Interviewer: The target is UPF0235 protein GL267_00605 from Acidithiobacillus, or possibly one domain of it: MLPPYLRLQGDGLYLRVHVQPGAKADEITGCHGDALKIRLRARAMEGAANTALSAFLCATLHLRNSQITLVQGESARTKVLWIRAASTRTRSQLAEYATPSYPNPVHRKIR

The starting binder is a nanobody, numbered sequentially along its chain: DVQLQASGGGSVQAGGSLRLSCVASQNVDNFDVLGWYRQVPGSQRERVALIVGTDINYAGSVEGRFTISRDNAKNSIYLQMNNLKPEDSAVYYCRAINEDDYWGQGTQVTVSS

Predicted starting complex, target first:
């Protein structure tokens, strides 16, 4: 069962993100509504955030630049990306970020 | 090797219509993404419309006025542009993506007020 920010199509997937520029670090911080929240150090200026988003995702998910296409939200905080030829590892990695942020993450650990 | 040949540009008055065509050298079913982009001198290329599988995505500025379509029998992608505005003036490029990323040579659209 896929999180609301992922939708499979063919051998690829759509990824919905919510981008927060001007952060102290580049990171994925969990869900924001139907989107995956991503903080970026890049400032919110022209295309800088979109370039940083693509570079961050390629590095994090081990993708080539040609595998990611921005398909919606060029000038918006909420964006949709198409990821071509998403491997099983990439799908699993993205799905794990849907784990809710709880004060105690005991659900993932056995005590 | 894949080639994309764009055509159909020209000059029109505001409110007019144009239809852009892009002929691919192979079956357009071989691509995961097909689309149109545009560029004004001094700016980056911007997305206009994409076909991703069966989904169609438009830039907000053209939604309701532009229609992207494909004709597999003719190896072609089209952009029907209605109610054109001076802001739509640009060079329009078709794009096709599979393992590789291909661009057409562009066709100029000029809209006069």
């Amino acid at each position: 069962m896929l999180p609301p920010y992922l939708r499979l199509q063919g051998d690829g997937l759509y990824l919905r993100v919510h981008v927060q520029p001007g952060a102290k670090a580049d990171e994925i911080t969990g869900c924001h509504g139907d989107a995956l929240k991503i903080r970026l150090r890049a400032r919110a200026m022209e295309g800088a955030a979109n370039t940083a988003l693509s570079a961050f995702l390629c590095a994090t998910l081990h993708l080539r630049n040609s595998q990611i296409t921005l398909v919606q939200g060029e000038s918006a905080r909420t964006k949709v990306l198409w990821i071509r030829a998403a491997s099983t590892r990439t799908r699993s990695q993205l799905a794990e970020y849907a784990t809710p942020s709880y004060p105690n993450p005991v659900h993932r650990k056995i005590r | 090797d894949v080639q994309l040949q764009a055509s159909g540009g020209g000059s029109v008055q505001a409110g007019g219509s144009l239809r852009l065509s892009c002929v691919a050298s192979q079956n357009v079913d071989n691509f995961d993404v097909l689309g149109w982009y545009r560029q004004v001198p001094g700016s980056q290329r911007e997305r206009v419309a994409l076909i991703v599988g069966t989904d169609i995505n438009y830039a907000g500025s053209v939604e309701g006025r532009f229609t992207i379509s494909r004709d597999n029998a003719k190896n072609s992608i089209y952009l029907q542009m209605n109610n054109l505005k001076p802001e739509d003036s640009a060079v329009y490029y078709c794009r096709a993506i599979n393992e590789d990323d291909y661009w057409g040579q562009g066709t100029q659209v000029t809209v006069s007020s």

Which site are we discussing?

Designer: A target surface built from strand residues Gln9, Tyr14, Thr69 to Gln72 and Trp82, helical Ser66, and loop residues including Asp11, Arg64, Glu74 and Arg84. Every structure and outcome here is computed, not measured. Each variant is compared with the template, the best design so far. Initially that is the starting nanobody, which has no reliable pose and hence no assignable contacts.

Interviewer: Is the binder's Val33Ile in CDR1, with Leu50Val in CDR2, likely to strengthen binding?

Designer: No, it probably weakens it. Both substitutions stay hydrophobic, but with no dependable pose, contacts cannot explain the decline.

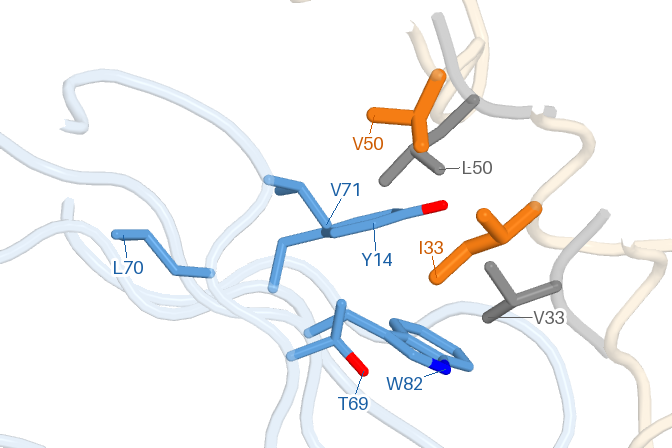
Val33Ile and Leu50Val with target Tyr14, Val71 and Trp82; close-ups show old side chains gray, new ones orange and target residues blue. Here and below, any dashes link polar atoms that lie close in one sampled model; the text follows the consensus of the predictions, so the two can differ.

Interviewer: What would you anticipate from Glu99Asp in CDR3?

Designer: Essentially no change in predicted binding. The acid is shorter, and the binder's placement remains uncertain.

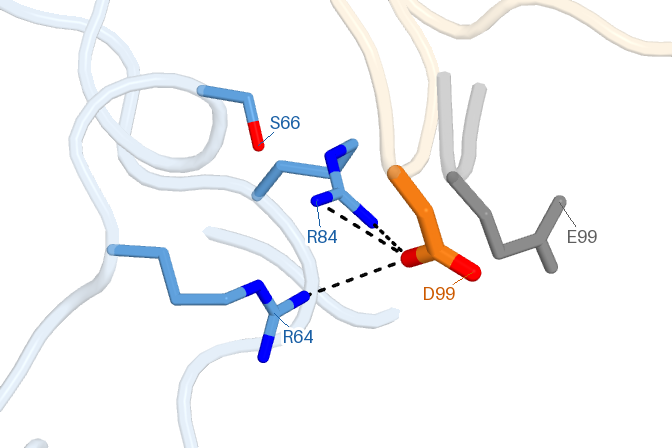
Glu99Asp with target Arg64, Ser66 and Arg84.

Interviewer: Leu50Pro with Asp55Gln, both in CDR2: worth it?

Designer: Probably not; binding is predicted to fall. Proline may strain the backbone and glutamine removes a charge, but no trustworthy pose supports either explanation.

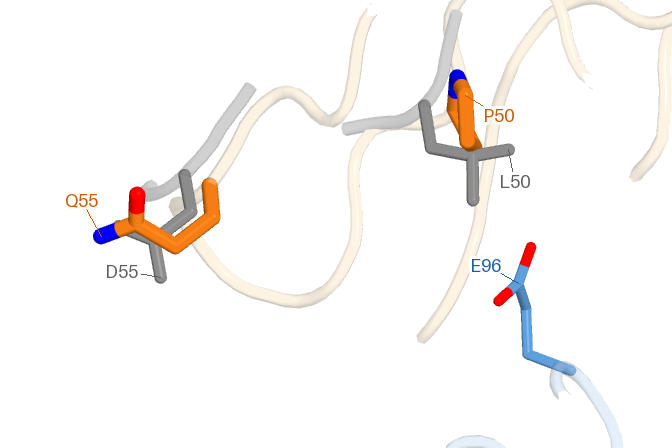
Leu50Pro and Asp55Gln with target Glu96, the old binder superposed on the new pose.

Interviewer: Is the version with Val33Gln and, in CDR2, Gly53Ile a better binder than the template?

Designer: No, it is modelled as poorer. Both side chains grow, but the pose stays unresolved and the cause unclear.

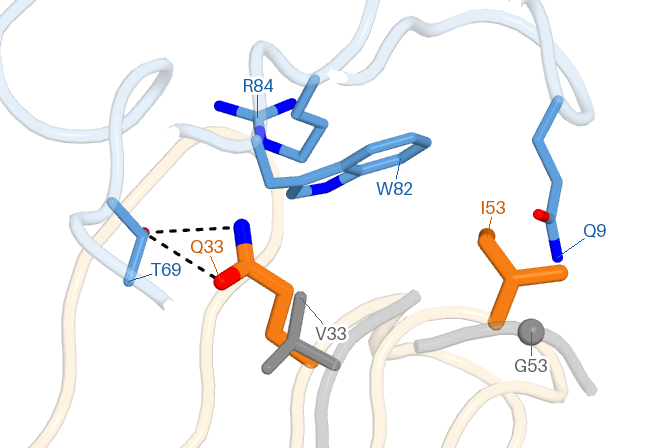
Val33Gln and Gly53Ile with target Gln9, Thr69, Trp82 and Arg84.

Interviewer: Is Val52Ile in CDR2 likely to strengthen binding?

Designer: Yes, likely, and a credible pose appears. Ile52 packs against the target's Tyr14 and Trp82 and makes a backbone hydrogen bond to Gln9. Its extra carbon presumably fills the space beside those aromatic rings better. This becomes the template.

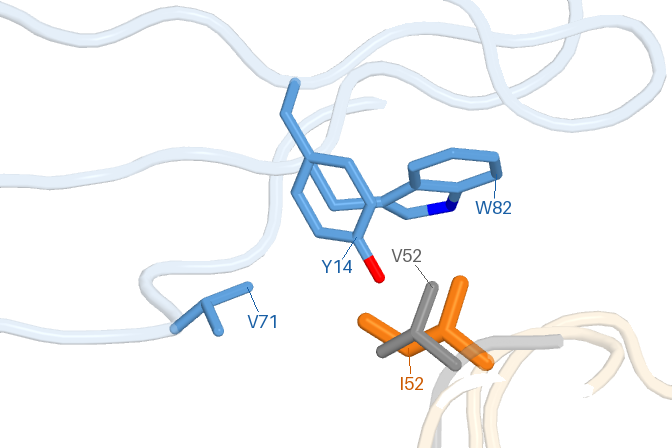
Val52Ile with target Tyr14, Val71 and Trp82.

Interviewer: What about Ile52Val with Asp55Met? Ile52 has those contacts, while Asp55 forms a salt bridge with target Arg7, hydrogen-bonds to Tyr14 and lies against Gln9 and Tyr14.

Designer: I anticipate a steep decline, with no reliable pose. The variant undoes the earlier gain and removes the acid facing Arg7, so either substitution could contribute.

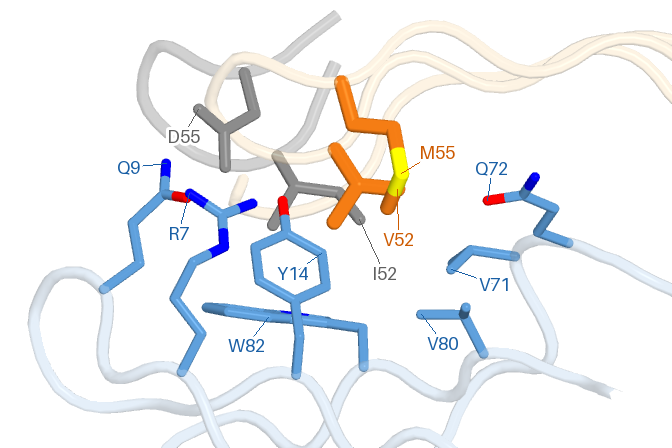
Ile52Val and Asp55Met with target Arg7, Gln9, Tyr14 and Trp82.

Interviewer: Leu50 rests against target Val71. Is Leu50Val alone worth it?

Designer: Probably not; predicted binding falls sharply and the placement becomes uncertain. Valine may be too short to reach Val71, or its branching close to the backbone may disturb CDR2.

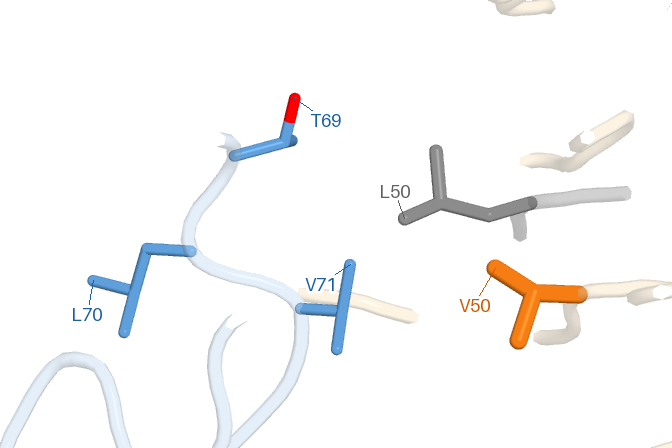
Leu50Val with target Thr69, Leu70 and Val71.

Interviewer: Take Asp32Ser, Leu50Arg, Asn98Thr and Glu99Ser. In CDR1, Asp32 packs and pairs its charge with target Arg84, while Leu50 touches Val71. In CDR3, Asn98 and Glu99 make backbone hydrogen bonds to Arg84 and Ser66, respectively. Is this a better binder?

Designer: No, it is predicted to be much poorer, without a convincing pose. Losing acids near Arg84 and putting a charge beside hydrophobic Val71 are both plausible causes, but cannot be separated.

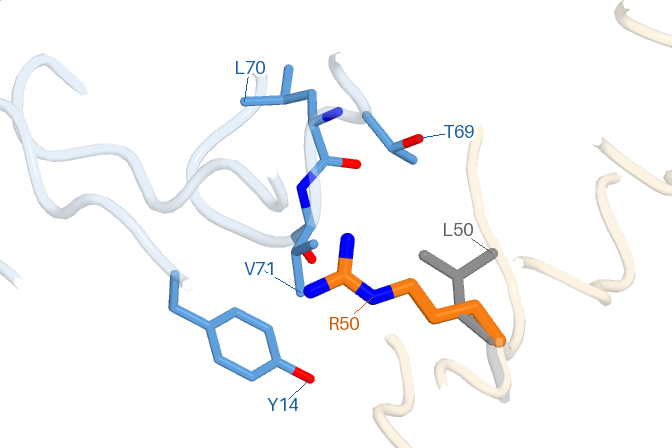
Leu50Arg with target Tyr14, Thr69 and Val71, the variant superposed on the template's pose.

Interviewer: Val33 only grazes target Thr69 and Trp82. Is Val33Ile likely to strengthen binding?

Designer: No, it probably weakens it greatly, and the pose is no longer dependable. Such light contact hardly explains that, though there may be little room for a larger residue.

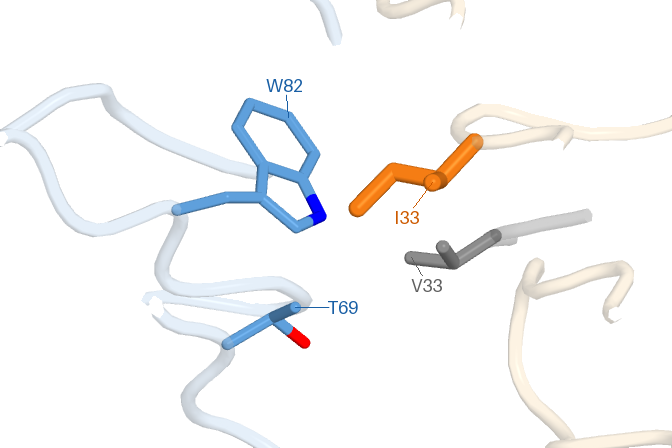
Val33Ile with target Thr69 and Trp82.

Interviewer: Ile52 sits against target Tyr14 and Trp82 and bonds to Gln9 through the backbone. What would Ile52Arg do?

Designer: I expect a large decline, with no settled pose. Arginine is long and charged, whereas this aromatic patch seems to suit a compact hydrophobe of isoleucine's size.

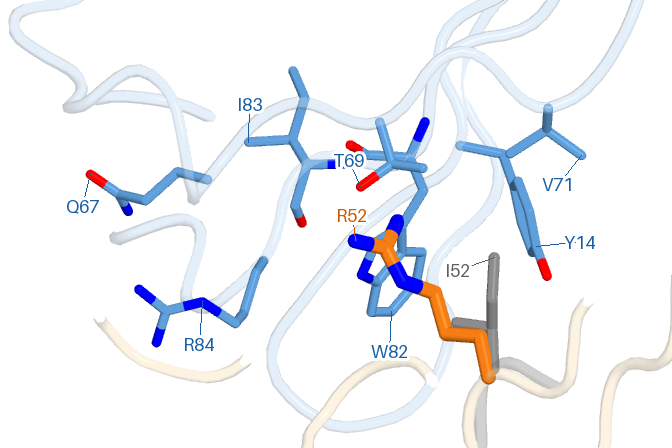
Ile52Arg with target Tyr14, Val71 and Trp82, the variant superposed on the template's pose.

Interviewer: Asp55 engages target Arg7, Gln9 and Tyr14. Is Asp55Ser worth it?

Designer: Probably not; a large loss of binding is predicted, and the pose becomes unreliable. Serine cannot form the salt bridge to Arg7, which this template may depend on.

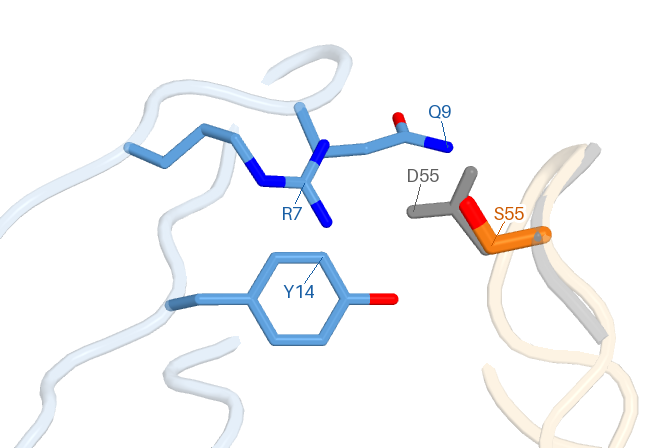
Asp55Ser with target Arg7, Gln9 and Tyr14, the variant superposed on the template's pose.

Interviewer: In CDR3, Ile97 leans on target Ser66. Is the Ile97Ser version a better binder?

Designer: Yes, it is modelled as better. Ser97 hydrogen-bonds to target Arg84 through both backbone and side chain. The binder's Arg95 gains a hydrogen bond to Thr69, although Leu50 loses touch with Val71. A small hydroxyl group probably suits this polar surface. The template now carries Ile52 and Ser97.

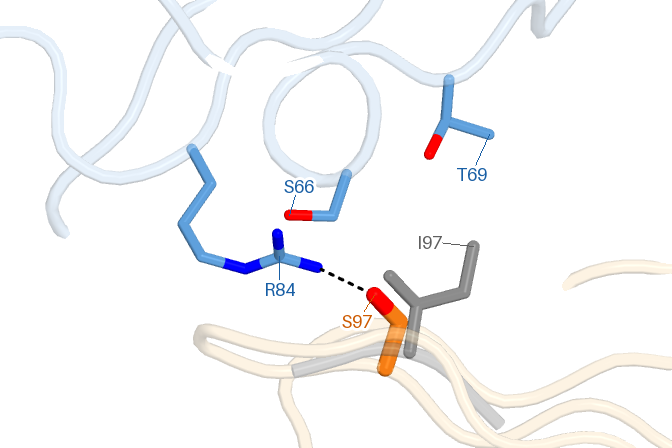
Ile97Ser with target Ser66, Thr69 and Arg84.

Interviewer: Consider Gly53Tyr, Asp55Val, Ser97Arg and Asn98Gln. Gly53 just brushes target Gln9, Asp55 bonds to Arg7 and Tyr14, and Ser97 and Asn98 hydrogen-bond to Arg84. Are these likely to strengthen binding?

Designer: No, they probably weaken it severely, leaving no credible pose. Arg97 could repel Arg84, and Val55 cannot pair with Arg7, but no single substitution can be blamed.

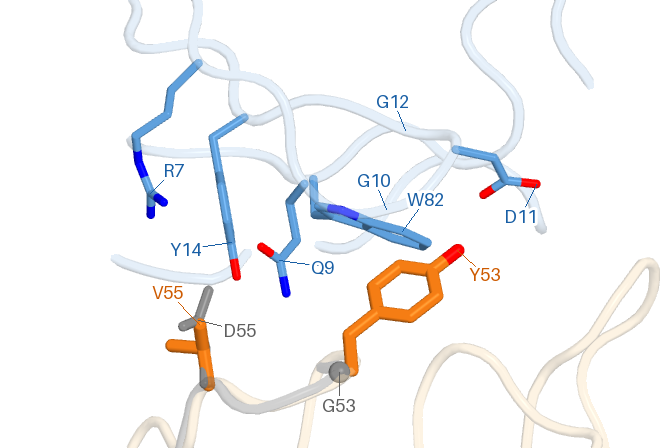
Gly53Tyr and Asp55Val with target Arg7, Gln9, Tyr14 and Trp82, the variant superposed on the template's pose.

Interviewer: What do you anticipate from Asp55Arg with Glu99Asp? Asp55 pairs with target Arg7 and bonds to Tyr14; Glu99 makes backbone hydrogen bonds to Arg64 and Ser66.

Designer: A large predicted decline, with the placement in doubt. Reversing the charge facing Arg7 could hurt in this template, though the shorter acid at 99 might contribute.

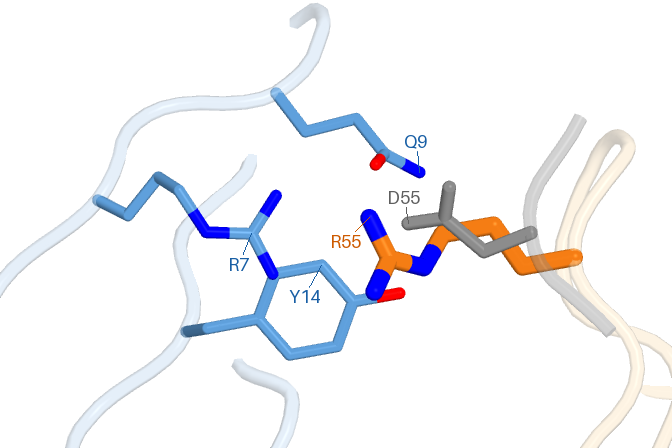
Asp55Arg with target Arg7, Gln9 and Tyr14.

Interviewer: Ser97 bonds to target Arg84, and Glu99 to Arg64 and Ser66. Ser97Ile with Glu99Asp: worth it?

Designer: Probably not; binding is predicted to fall. Asp99 forms salt bridges with Arg64 and Arg84 and keeps the backbone bond to Ser66. But Ile97 merely packs against Ser66, and the binder's Arg95 lets go of Thr69. The new salt bridges apparently do not repay the lost hydrogen bonds.

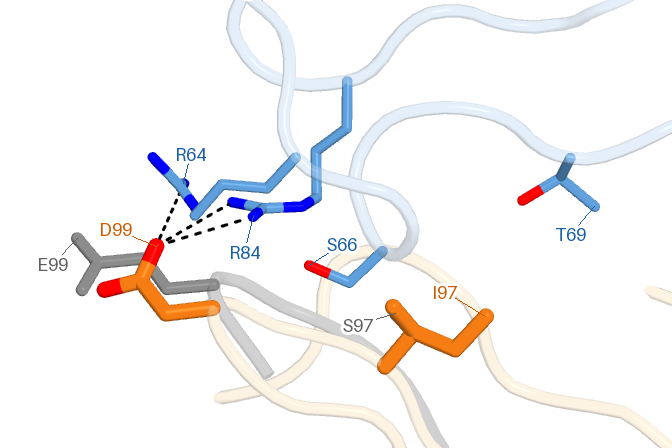
Ser97Ile and Glu99Asp with target Arg64, Ser66, Thr69 and Arg84.

Interviewer: Now combine Gly53Gln, Asp55Arg, Ser97Ile and Glu99Asp. Gly53 skims target Gln9, Asp55 holds Arg7 and Tyr14, Ser97 holds Arg84, and Glu99 bonds to Arg64 and Ser66. Is this a better binder?

Designer: Yes, it is predicted to be better, and all four substitutions enter the template. Gln53 hydrogen-bonds to Gln9 and packs against Trp82. Arg55 lies against Gln9, despite the like charge of nearby Arg7. Ile97 touches Ser66, while Asp99 pairs with Arg84 and keeps the backbone bond to Ser66.

Other binder residues adjust. Ile52 now reaches Val71, and Asn57 trades packing on Val71 for a hydrogen bond to its backbone. Asp32 loses its salt bridge to Arg84, and Val33 leaves Trp82.

The other three substitutions appeared in variants that declined, so Gln53 is a tempting explanation, but it is never tested alone. The new CDR2 contacts together may make Asp55 dispensable.

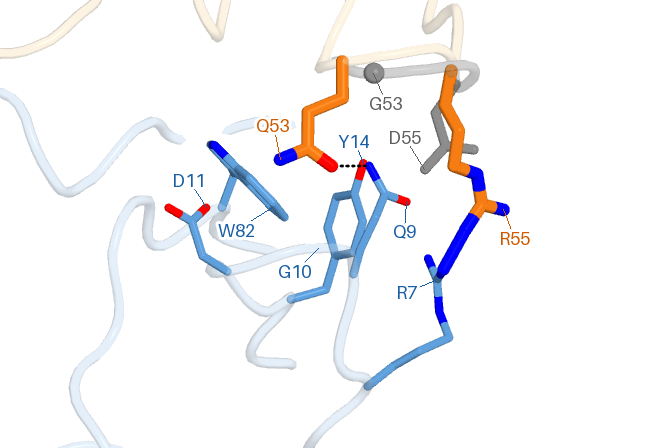
Gly53Gln and Asp55Arg with target Arg7, Gln9, Tyr14 and Trp82.

Interviewer: Take Asp32Ser, Asn98Gly, Asp99Thr and, also in CDR3, Asp101Asn. Asp32 hydrogen-bonds to target Trp82, packs against it and Arg84, and sits near like-charged Asp11. Asn98 has its backbone bond to Arg84, Asp99 engages Arg84 and Ser66, and Asp101 grazes Ser66. Is stronger binding predicted?

Designer: No, it is expected to be far weaker, with no reliable pose. Removing acids around a positively charged patch could explain it, as could glycine loosening CDR3.

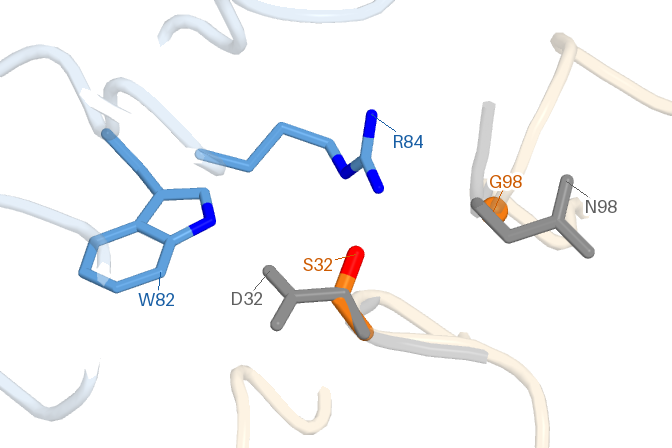
Asp32Ser and Asn98Gly with target Trp82 and Arg84, the variant superposed on the template's pose.

Interviewer: What would you anticipate from Asn30Asp in CDR1 with Ile56Leu in CDR2? Neither old residue makes lasting contact with the target.

Designer: An improvement in predicted binding, so both are kept. Neither new residue makes lasting contact either, and the binder's Gln44 stops touching target Gly47. The contacts do not explain this gain; an effect on loop shape is only a guess.

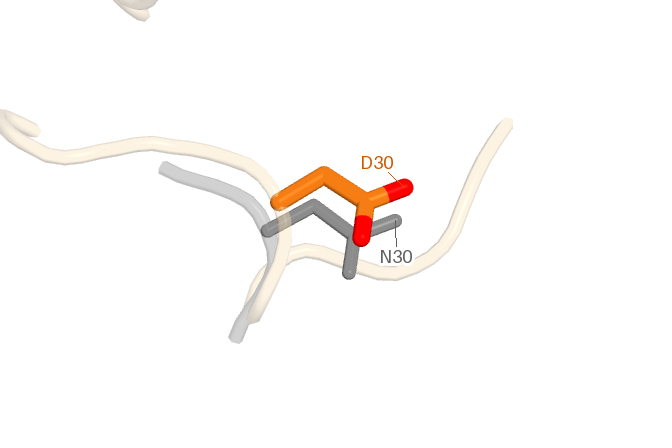
Asn30Asp, with no target residue close enough to draw.

Interviewer: Which design is best overall?

Designer: That one, with Asn30Asp, Val52Ile, Gly53Gln, Asp55Arg, Ile56Leu and Glu99Asp. It has a well-defined modelled interface and is predicted to bind far better than the start: DVQLQASGGGSVQAGGSLRLSCVASQNVDDFDVLGWYRQVPGSQRERVALIIQTRLNYAGSVEGRFTISRDNAKNSIYLQMNNLKPEDSAVYYCRAINDDDYWGQGTQVTVSS

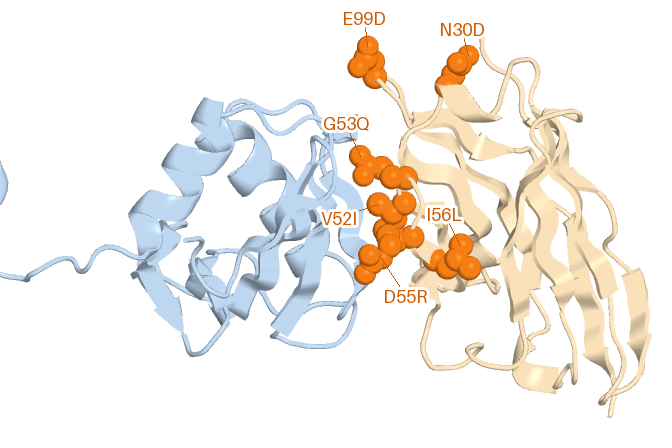
The whole final complex, target pale blue and binder pale orange, with side chains that differ from the start as orange spheres.

Interviewer: What does this target want from a binder?

Designer: The predictions favor a hydrophobic center with polar partners around it. Isoleucine at binder position 52 fits against target Tyr14, Val71 and Trp82, with Leu50 also on Val71. Gln53 covers Trp82 and hydrogen-bonds to Gln9 and Asp11, while Asp32 contacts Trp82 and Arg84. Asn57 and framework Arg47 bond to the backbone of Val71, and Arg47 also forms a salt bridge with Glu74.

In CDR3, they favor acidic or hydrogen-bonding partners for the target's arginines: Asp99 pairs with Arg64 and Arg84, and Asn98 makes a backbone bond to Arg84. Serine at 97 helps on its own, although the best design has isoleucine against Ser66. Position 55 depends on context: aspartate facing Arg7 is favored until arginine arrives with Gln53 and the CDR3 substitutions.

They argue against valine or arginine at 52, shortening Leu50, enlarging Val33 and, less certainly because those substitutions came in groups, stripping the acids around target Arg84.